# Problems in binding a tryptophan-centered surface

A tryptophan in a loop dominates this target site: several binder side chains crowd around it, and a second tryptophan, on a neighboring loop, anchors another part of the interface. Around them lie a phenylalanine-rich strand surface and scattered positive charges. The target is a DUF1905 domain-containing protein from the Microgenomates group, and the binder is a small helical protein. All structures and binding outcomes here come from computation, not from experiment.

Target sequence: MQKTFTFSEQIFIYPGKAAWHFVTVPTKIASEIDYYFEHAKRGWGSLRVSVLVGRTTWETSIFPNKKTKTYLLPLKAAVRTTENLVAGENCTIALTLADN

Starting binder sequence: DDDPIALLERFLRYLDEKDLSEDERDDMLDLFMDASRKARGRDFYRAVSRRLSRGEEVSPEEMARLLRRFARRNQ

Predicted complex (target, then binder):
Amino acid sequence: MQKTFTFSEQIFIYPGKAAWHFVTVPTKIASEIDYYFEHAKRGWGSLRVSVLVGRTTWETSIFPNKKTKTYLLPLKAAVRTTENLVAGENCTIALTLADN
Amino acid sequence: DDDPIALLERFLRYLDEKDLSEDERDDMLDLFMDASRKARGRDFYRAVSRRLSRGEEVSPEEMARLLRRFARRNQ
Repeated sequence: MQKTFTFSEQIFIYPGKAAWHFVTVPTKIASEIDYYFEHAKRGWGSLRVSVLVGRTTWETSIFPNKKTKTYLLPLKAAVRTTENLVAGENCTIALTLADN
Repeated sequence: DDDPIALLERFLRYLDEKDLSEDERDDMLDLFMDASRKARGRDFYRAVSRRLSRGEEVSPEEMARLLRRFARRNQ
């Protein structure tokens, strides 16, 4: 089974020395992901995703925040440079998950 | 209890203190997230937390070796 989830969320920097950039997968989308893929979770419930932003696709994992019922999606530097992604601005993201 | 976000935050602070390029930090974070996906959470938490407690003395290479072992548990 393969599902794609599209959302727009603000890019934020995690405080610290390095400028770690993330986007939050909002609770509504996280709930939809969990409905279809809870059985595929292992360990702490991180999930492997294919991410599309603009014209760039890459593979990564989303990391659960169980307190807020969201996921964190990291935005690596190479993608930010290619797609001109800037913290504080919204980013439109398509996450594709598949059953393995 | 095993709090995934708390461990992630400690891991990010660990990486902040290492002499790593931006790409190297991104690679380490991706490896951490992939390892956390494949491992049983308590085993992963315990092993990584132990190293983070001595983070000044644990090289990125040593940490990467640990994370790769967890990333390979289902291969």

The first tryptophan is the target's Trp44 and the second is its Trp20. In each problem, a mutant is compared with the parent, the best design so far.

## 1. Ile5Tyr

Problem: Binder residue Ile5, on helix 1, packs against the target's Phe63, Pro64 and Asn65. What does the substitution Ile5Tyr do?

Solution: The mutant is expected to bind about as well as the parent, which is kept. Tyr5 touches the target's Asn65 and Leu72 instead, giving up Phe63 and Pro64, and binder Asp16 loses its hydrogen bond to Trp20. The large aromatic ring probably finds enough new contact to offset what is lost.

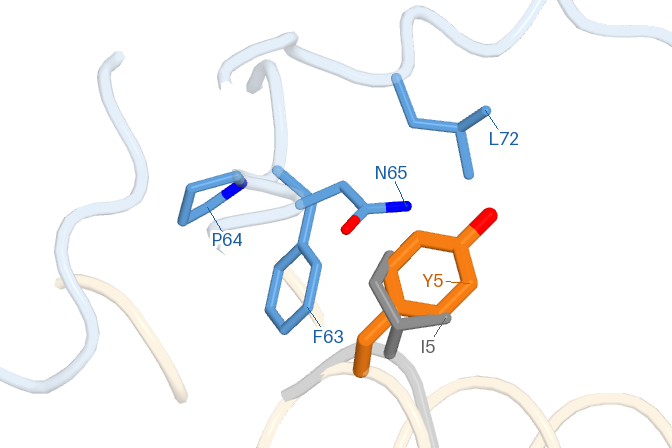
Close-up of Ile5Tyr, with the old side chain in gray, the new one in orange and the target's Phe63, Pro64, Asn65 and Leu72 in blue. These views use one predicted model apiece and draw its polar contacts as dashes; the description keeps to bonds found in a majority of the models.

## 2. Asp16Gln

Problem: Binder Asp16, on helix 1, hydrogen-bonds to the target backbone at Lys17 and Ala18 and also to Trp20. What follows from Asp16Gln, which removes the charge but keeps a polar side chain?

Solution: Little change in binding is predicted, and the parent stays. Gln16 only packs on the target's Lys17, and the hydrogen bonds are gone. The contacts alone would suggest a loss, so they do not explain this result.

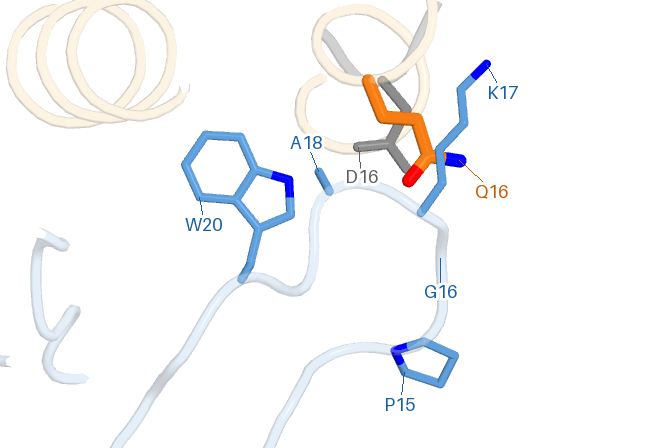
Close-up of Asp16Gln with the target's Pro15, Gly16, Lys17, Ala18 and Trp20.

## 3. Asp30Gly/Phe32Met/Ser36Pro

Problem: Three substitutions fall on helix 2 of the binder. Asp30 pairs with the target's Arg48 and hydrogen-bonds to Thr60, Phe32 packs on Phe63, and Ser36 hydrogen-bonds to Ser46. How does the triple mutant fare?

Solution: It is expected to be a much weaker binder, so the parent is retained. Gly30 makes no steady contact and Pro36 merely grazes the target's Arg42 and Gly43, while Met32 still packs on Phe63. Binder Arg37 also loses its packing on Ser46, Leu47 and Arg48, though Asp34 gains a hydrogen bond to Ser61. The lost charge and polar groups may contribute, but the three effects cannot be separated.

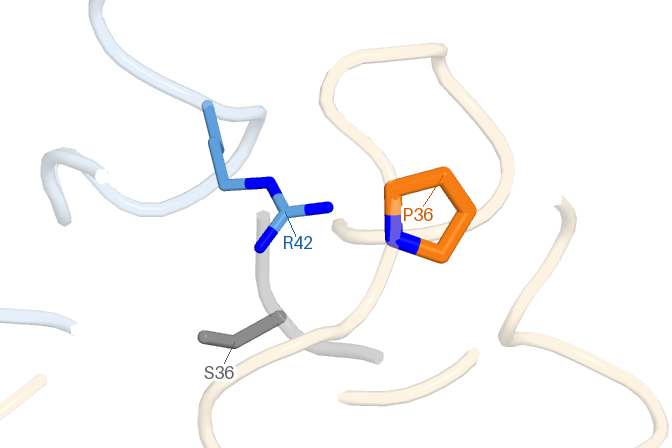
Close-up of Ser36Pro with the target's Arg42, the old binder laid onto the new pose.

## 4. Leu29Phe

Problem: Binder Leu29, on helix 2, packs on the target's Trp20 and Phe22. Does the larger aromatic side chain of Leu29Phe suit this greasy spot?

Solution: This substitution is predicted to diminish binding, and the parent remains. Phe29 keeps both contacts and adds Pro74, and binder Pro4, Leu8 and Asp16 each gain a contact. Yet Glu22 loses its packing on Ala77 and its salt bridge with Arg80, and Asp16 its hydrogen bond to Trp20. The extra bulk may disturb these neighbors more than it helps locally.

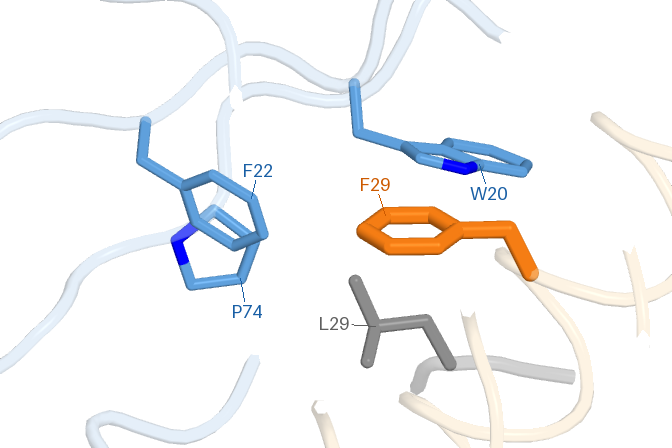
Close-up of Leu29Phe with the target's Trp20, Phe22 and Pro74.

## 5. Asp2Arg/Ile5Met

Problem: Binder Asp2, in the loop before helix 1, packs on the target's Trp44; Ile5 packs on Phe63, Pro64 and Asn65. What happens when Asp2Arg reverses a charge and Ile5Met brings in a longer hydrophobic chain?

Solution: Together they are predicted to boost binding, and this mutant becomes the parent. The contacts do not show why: Arg2 only brushes Trp44, while Met5 exchanges Phe63 and Pro64 for Leu72 and keeps Asn65. Neither substitution can be credited alone.

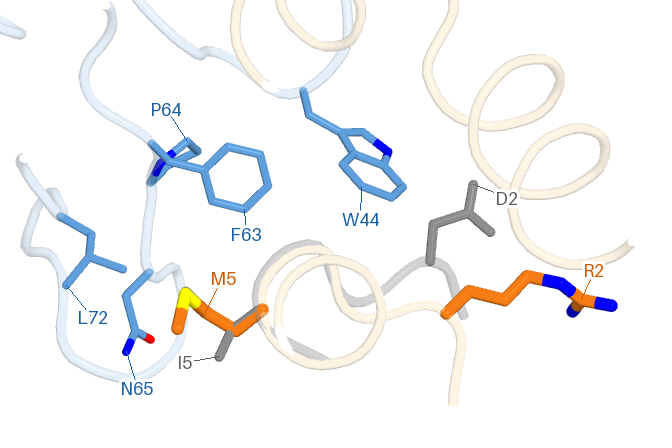
Close-up of Ile5Met and Asp2Arg with the target's Trp44, Phe63, Pro64, Asn65 and Leu72.

## 6. Glu17Ile

Problem: Binder Glu17, on helix 1, forms a salt bridge with the target's Lys17. What does Glu17Ile cost or gain?

Solution: Binding is expected to be nearly unchanged, and the parent is kept. Ile17 has no steady target contact, and binder Asp16 loses its hydrogen bond to Trp20. The charge pairing at this position seems to carry little weight.

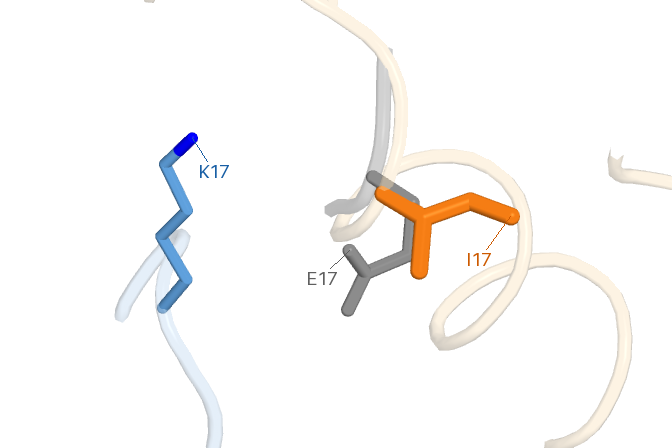
Close-up of Glu17Ile with the target's Lys17.

## 7. Arg37Met/Phe44Tyr/Tyr45Pro

Problem: Binder Arg37, on helix 2, packs on the target's Ser46, Leu47 and Arg48, while Phe44 and Tyr45, on helix 3, pack on Trp44. How does changing all three affect binding?

Solution: The mutant is expected to be a weaker binder, leaving the parent in place. Met37 keeps Ser46 and Arg48 and gains backbone hydrogen bonds to Gly43 and Ser46. Pro45 still packs on Trp44, but Tyr44 hardly reaches it. Binder Asp30 loses its salt bridge with Arg48, and Ser36 its hydrogen bond to Ser46. Weaker aromatic packing on Trp44 is one plausible cause, though not an isolated one.

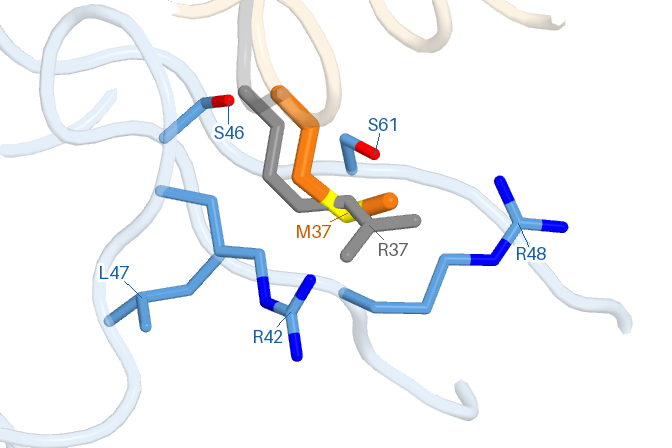
Close-up of Arg37Met with the target's Arg42, Ser46, Leu47, Arg48 and Ser61.

## 8. Tyr45His

Problem: Binder Tyr45, on helix 3, lies against the target's Trp44. Can the smaller aromatic ring of Tyr45His take its place?

Solution: Yes, with about equal predicted binding; the parent does not change. His45 also packs on Trp44, so an aromatic ring of either size appears to serve.

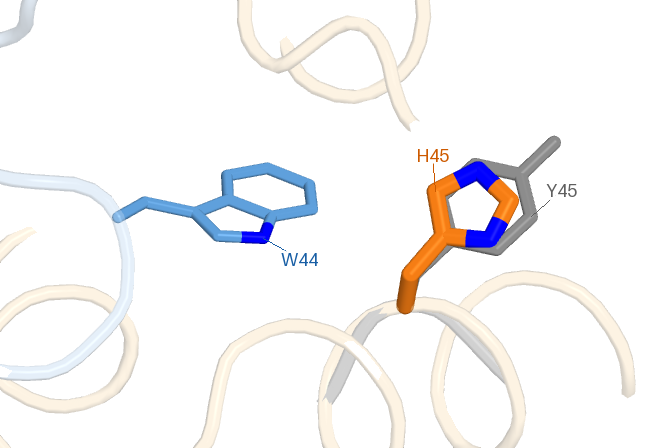
Close-up of Tyr45His with the target's Trp44.

## 9. Arg40Gln

Problem: Binder Arg40 sits in the loop between helices 2 and 3, at the margin of the target's Gly43. Does its charge matter, as tested by Arg40Gln?

Solution: Apparently not: the mutant is predicted to match the parent, which stays. Both side chains make only marginal contact with Gly43, though binder Met5 loses its packing on Leu72. A charge with no partner probably has little to contribute.

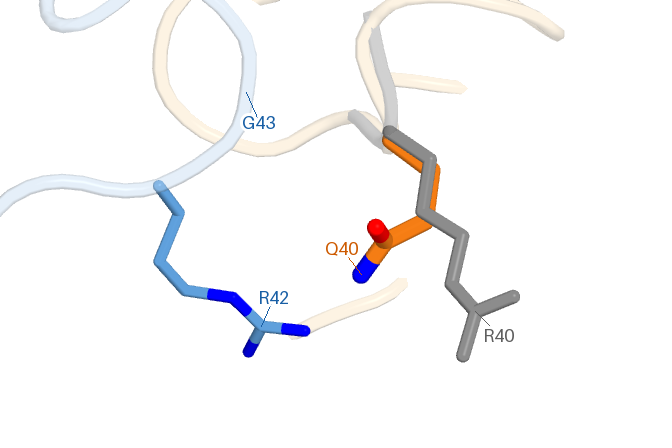
Close-up of Arg40Gln with the target's Arg42 and Gly43.

## 10. Glu9Met/Leu15Asp

Problem: On helix 1 of the binder, Glu9 packs on the target's Tyr14 and Leu15 on Trp20. What is the result of making the first hydrophobic and the second charged?

Solution: A much weaker binder is expected, and the parent is retained. Met9 still packs on Tyr14, and Asp15 both touches and hydrogen-bonds to Trp20. Elsewhere, binder Asp16 loses its hydrogen bond to Trp20, Leu29 its packing on Phe22, and Asp30 its salt bridge with Arg48; a few new packing contacts do not compensate. A charge set against a largely hydrophobic ring is the likelier problem, but the pair was not separated.

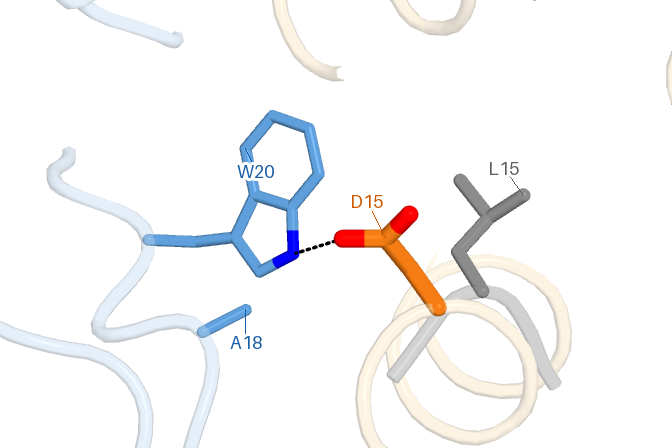
Close-up of Leu15Asp with the target's Ala18 and Trp20.

## 11. Ala39Ser

Problem: Binder Ala39, in the loop after helix 2, just grazes the target's Arg42 and Gly43. Does the added hydroxyl of Ala39Ser help?

Solution: No real difference in binding is predicted, so the parent holds. Residue 39 now forms a backbone-to-backbone hydrogen bond with Gly43, which does not involve the new hydroxyl.

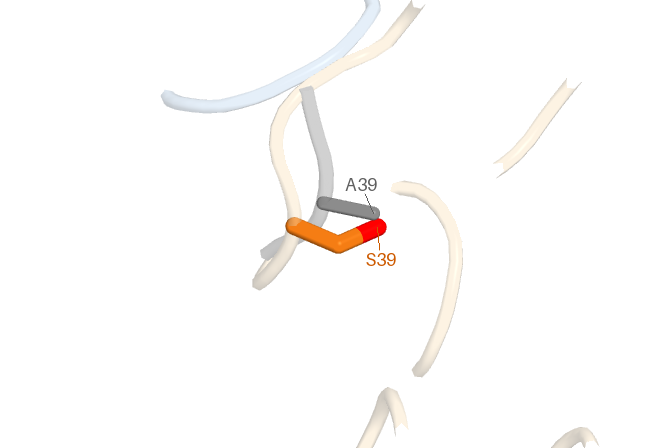
Close-up of Ala39Ser, with no target residue close enough to be drawn.

## 12. Met33Gly

Problem: Binder Met33, on helix 2, packs on the target's Ser61, Phe63 and Pro74. What happens when Met33Gly removes the side chain altogether?

Solution: The substitution is predicted to boost binding, and the mutant becomes the parent. Gly33 gives up that packing but makes a hydrogen bond from its backbone to Ser46. Binder Leu29 shifts from Phe22 to Phe63 and Pro74, and Asp16 packs on Ala18, while Pro4 loses Phe63 and Arg37 loses Ser46. The smaller residue may simply make room for a better overall fit.

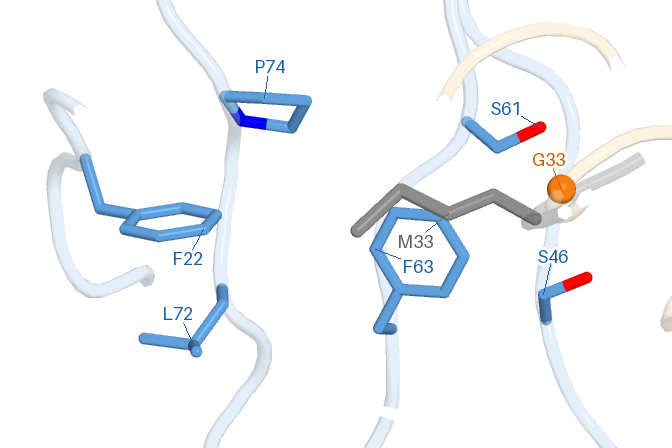
Close-up of Met33Gly with the target's Phe22, Ser46, Ser61, Phe63, Leu72 and Pro74.

## 13. Pro4Tyr/Asp16Glu/Asp30Glu

Problem: Binder Pro4, on helix 1, packs on the target's Trp44, Pro64 and Lys66. Asp16 bonds to the Lys17 backbone and to Trp20, and Asp30, on helix 2, pairs with Lys76. What do an aromatic ring and two longer acids do here?

Solution: This mutant is expected to be a stronger binder and becomes the parent. Tyr4 packs on Trp44, Gly45, Phe63 and Pro64. Glu16 keeps its hydrogen bonds and adds packing on Gly16 and Trp20, but Glu30 gives up the salt bridge for glancing contacts. Binder Arg2 and Arg13 gain hydrogen bonds to Trp44 and the Pro15 backbone, while Ser36 loses one to Trp44. Broader aromatic packing by Tyr4 may help, though the shares remain unknown.

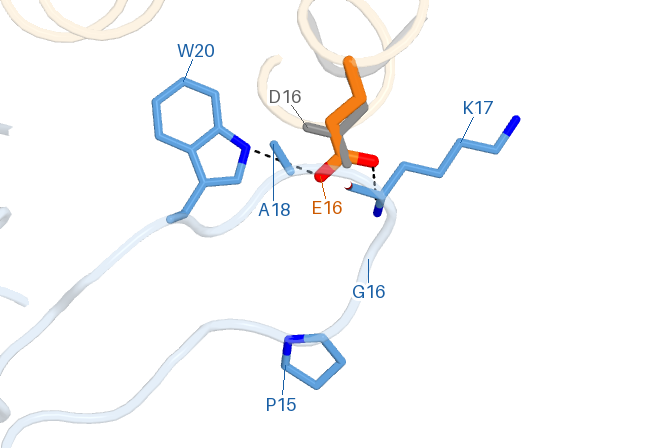
Close-up of Asp16Glu with the target's Pro15, Gly16, Lys17, Ala18 and Trp20.

## 14. Leu12Ile/Glu16Pro

Problem: Binder Leu12 packs on the target's Tyr14, Trp20 and Phe22, and Glu16, a turn along helix 1, bonds to Lys17 and Trp20. How do Leu12Ile and Glu16Pro act together?

Solution: They are predicted to diminish binding greatly, and the parent stays. Ile12 preserves all its packing and even gains a backbone hydrogen bond to Trp20. Pro16 keeps only Ala18. Losing the acid's polar contacts is a reasonable suspect, but the pair leaves this unproven.

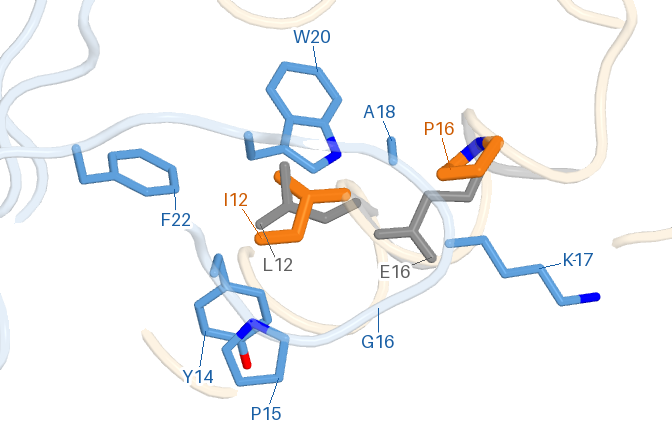
Close-up of Leu12Ile and Glu16Pro with the target's Tyr14, Pro15, Gly16, Lys17, Ala18, Trp20 and Phe22.

## 15. Tyr4Pro/Gly33Met/Gly41Pro

Problem: Two substitutions restore the starting residues at binder positions 4 and 33; the third, Gly41Pro, falls on helix 3 near the target's Trp44. What is the combined effect?

Solution: A weaker binder is expected, and the parent is kept. Pro4 loses Gly45 and Pro64 but regains Lys66, Met33 packs on Phe63 and Pro74 without the backbone bond to Ser46, and Pro41 packs on Gly43 and Trp44. Binder Arg2 loses its contacts with Trp44. The loss of an aromatic ring at position 4 may matter, but no single change is isolated.

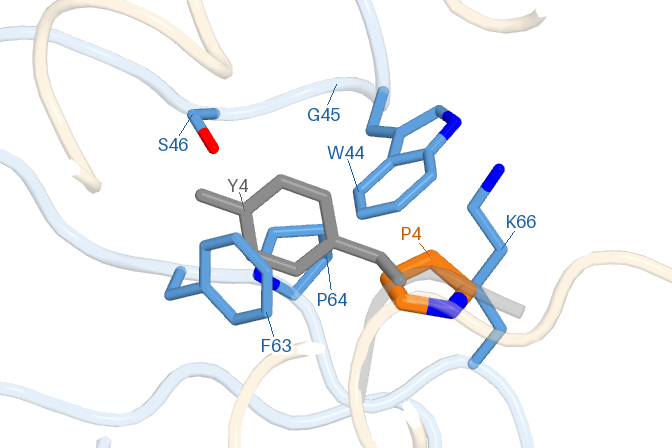
Close-up of Tyr4Pro with the target's Trp44, Gly45, Ser46, Phe63, Pro64 and Lys66.

## 16. Arg2Lys

Problem: Binder Arg2, in the loop before helix 1, packs on the target's Trp44 and hydrogen-bonds to it through its backbone. Does Arg2Lys, which keeps the positive charge, preserve binding?

Solution: It does, by prediction: the two bind about equally, and the parent remains. Lys2 retains both contacts, consistent with its similar length and charge.

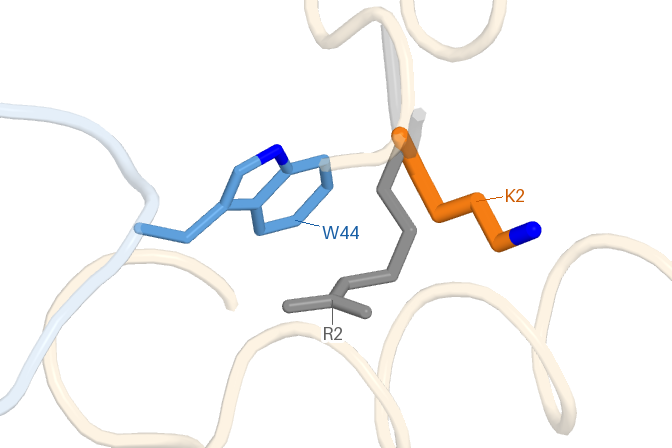
Close-up of Arg2Lys with the target's Trp44.

## 17. Glu22Leu/Phe44Gln

Problem: Binder Glu22, on helix 2, packs on the target's Ala77 and pairs with Arg80; Phe44, on helix 3, packs on Trp44. What if the first becomes hydrophobic and the second polar?

Solution: The double mutant is predicted to be a weaker binder, so the parent stands. Leu22 still packs on Ala77 but cannot pair with Arg80, and Gln44 scarcely meets Trp44. Binder Arg2 also loses its Trp44 contacts. Missing charge pairing and missing aromatic packing are both plausible causes.

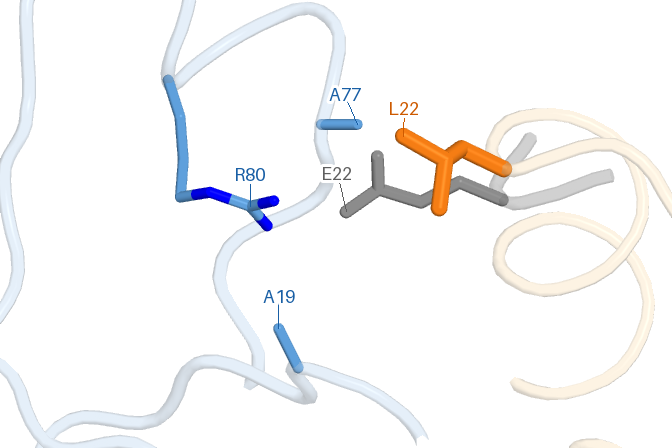
Close-up of Glu22Leu with the target's Ala19, Ala77 and Arg80.

## The best design

The best design overall is the mutant from problem 13, which carries Asp2Arg, Pro4Tyr, Ile5Met, Asp16Glu, Asp30Glu and Met33Gly. It is predicted to bind much more strongly than the starting design.

Final binder sequence: DRDYMALLERFLRYLEEKDLSEDERDDMLELFGDASRKARGRDFYRAVSRRLSRGEEVSPEEMARLLRRFARRNQ

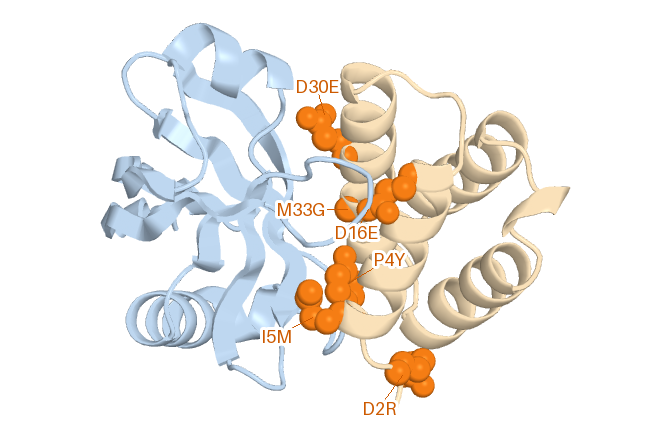
The whole final complex, with the target in pale blue, the binder in pale orange and the side chains that differ from the start as orange spheres.

## What this target wants from a binder

The predictions favor aromatic packing around the target's Trp44: Phe at binder position 44 and, with less certainty, Tyr at 4. Position 45 accepts Tyr or His, and position 2 takes Arg or Lys equally. Near Trp20, they favor hydrophobic residues at 12, 15 and 29, with Leu clearly preferred to Phe at 29.

Position 33 favors Gly over Met, the clearest single gain. An acid at 16 appears useful beside Lys17 and Trp20, although Gln cost little in the starting design. Glu at 22 suits Arg80, but its value was tested only alongside another change. Positions 17, 39 and 40 look tolerant.

The changes to avoid are extra bulk at 29 and, more tentatively because each came with others, a charge at 15, proline at 16 or 36, and loss of the aromatic ring at 44.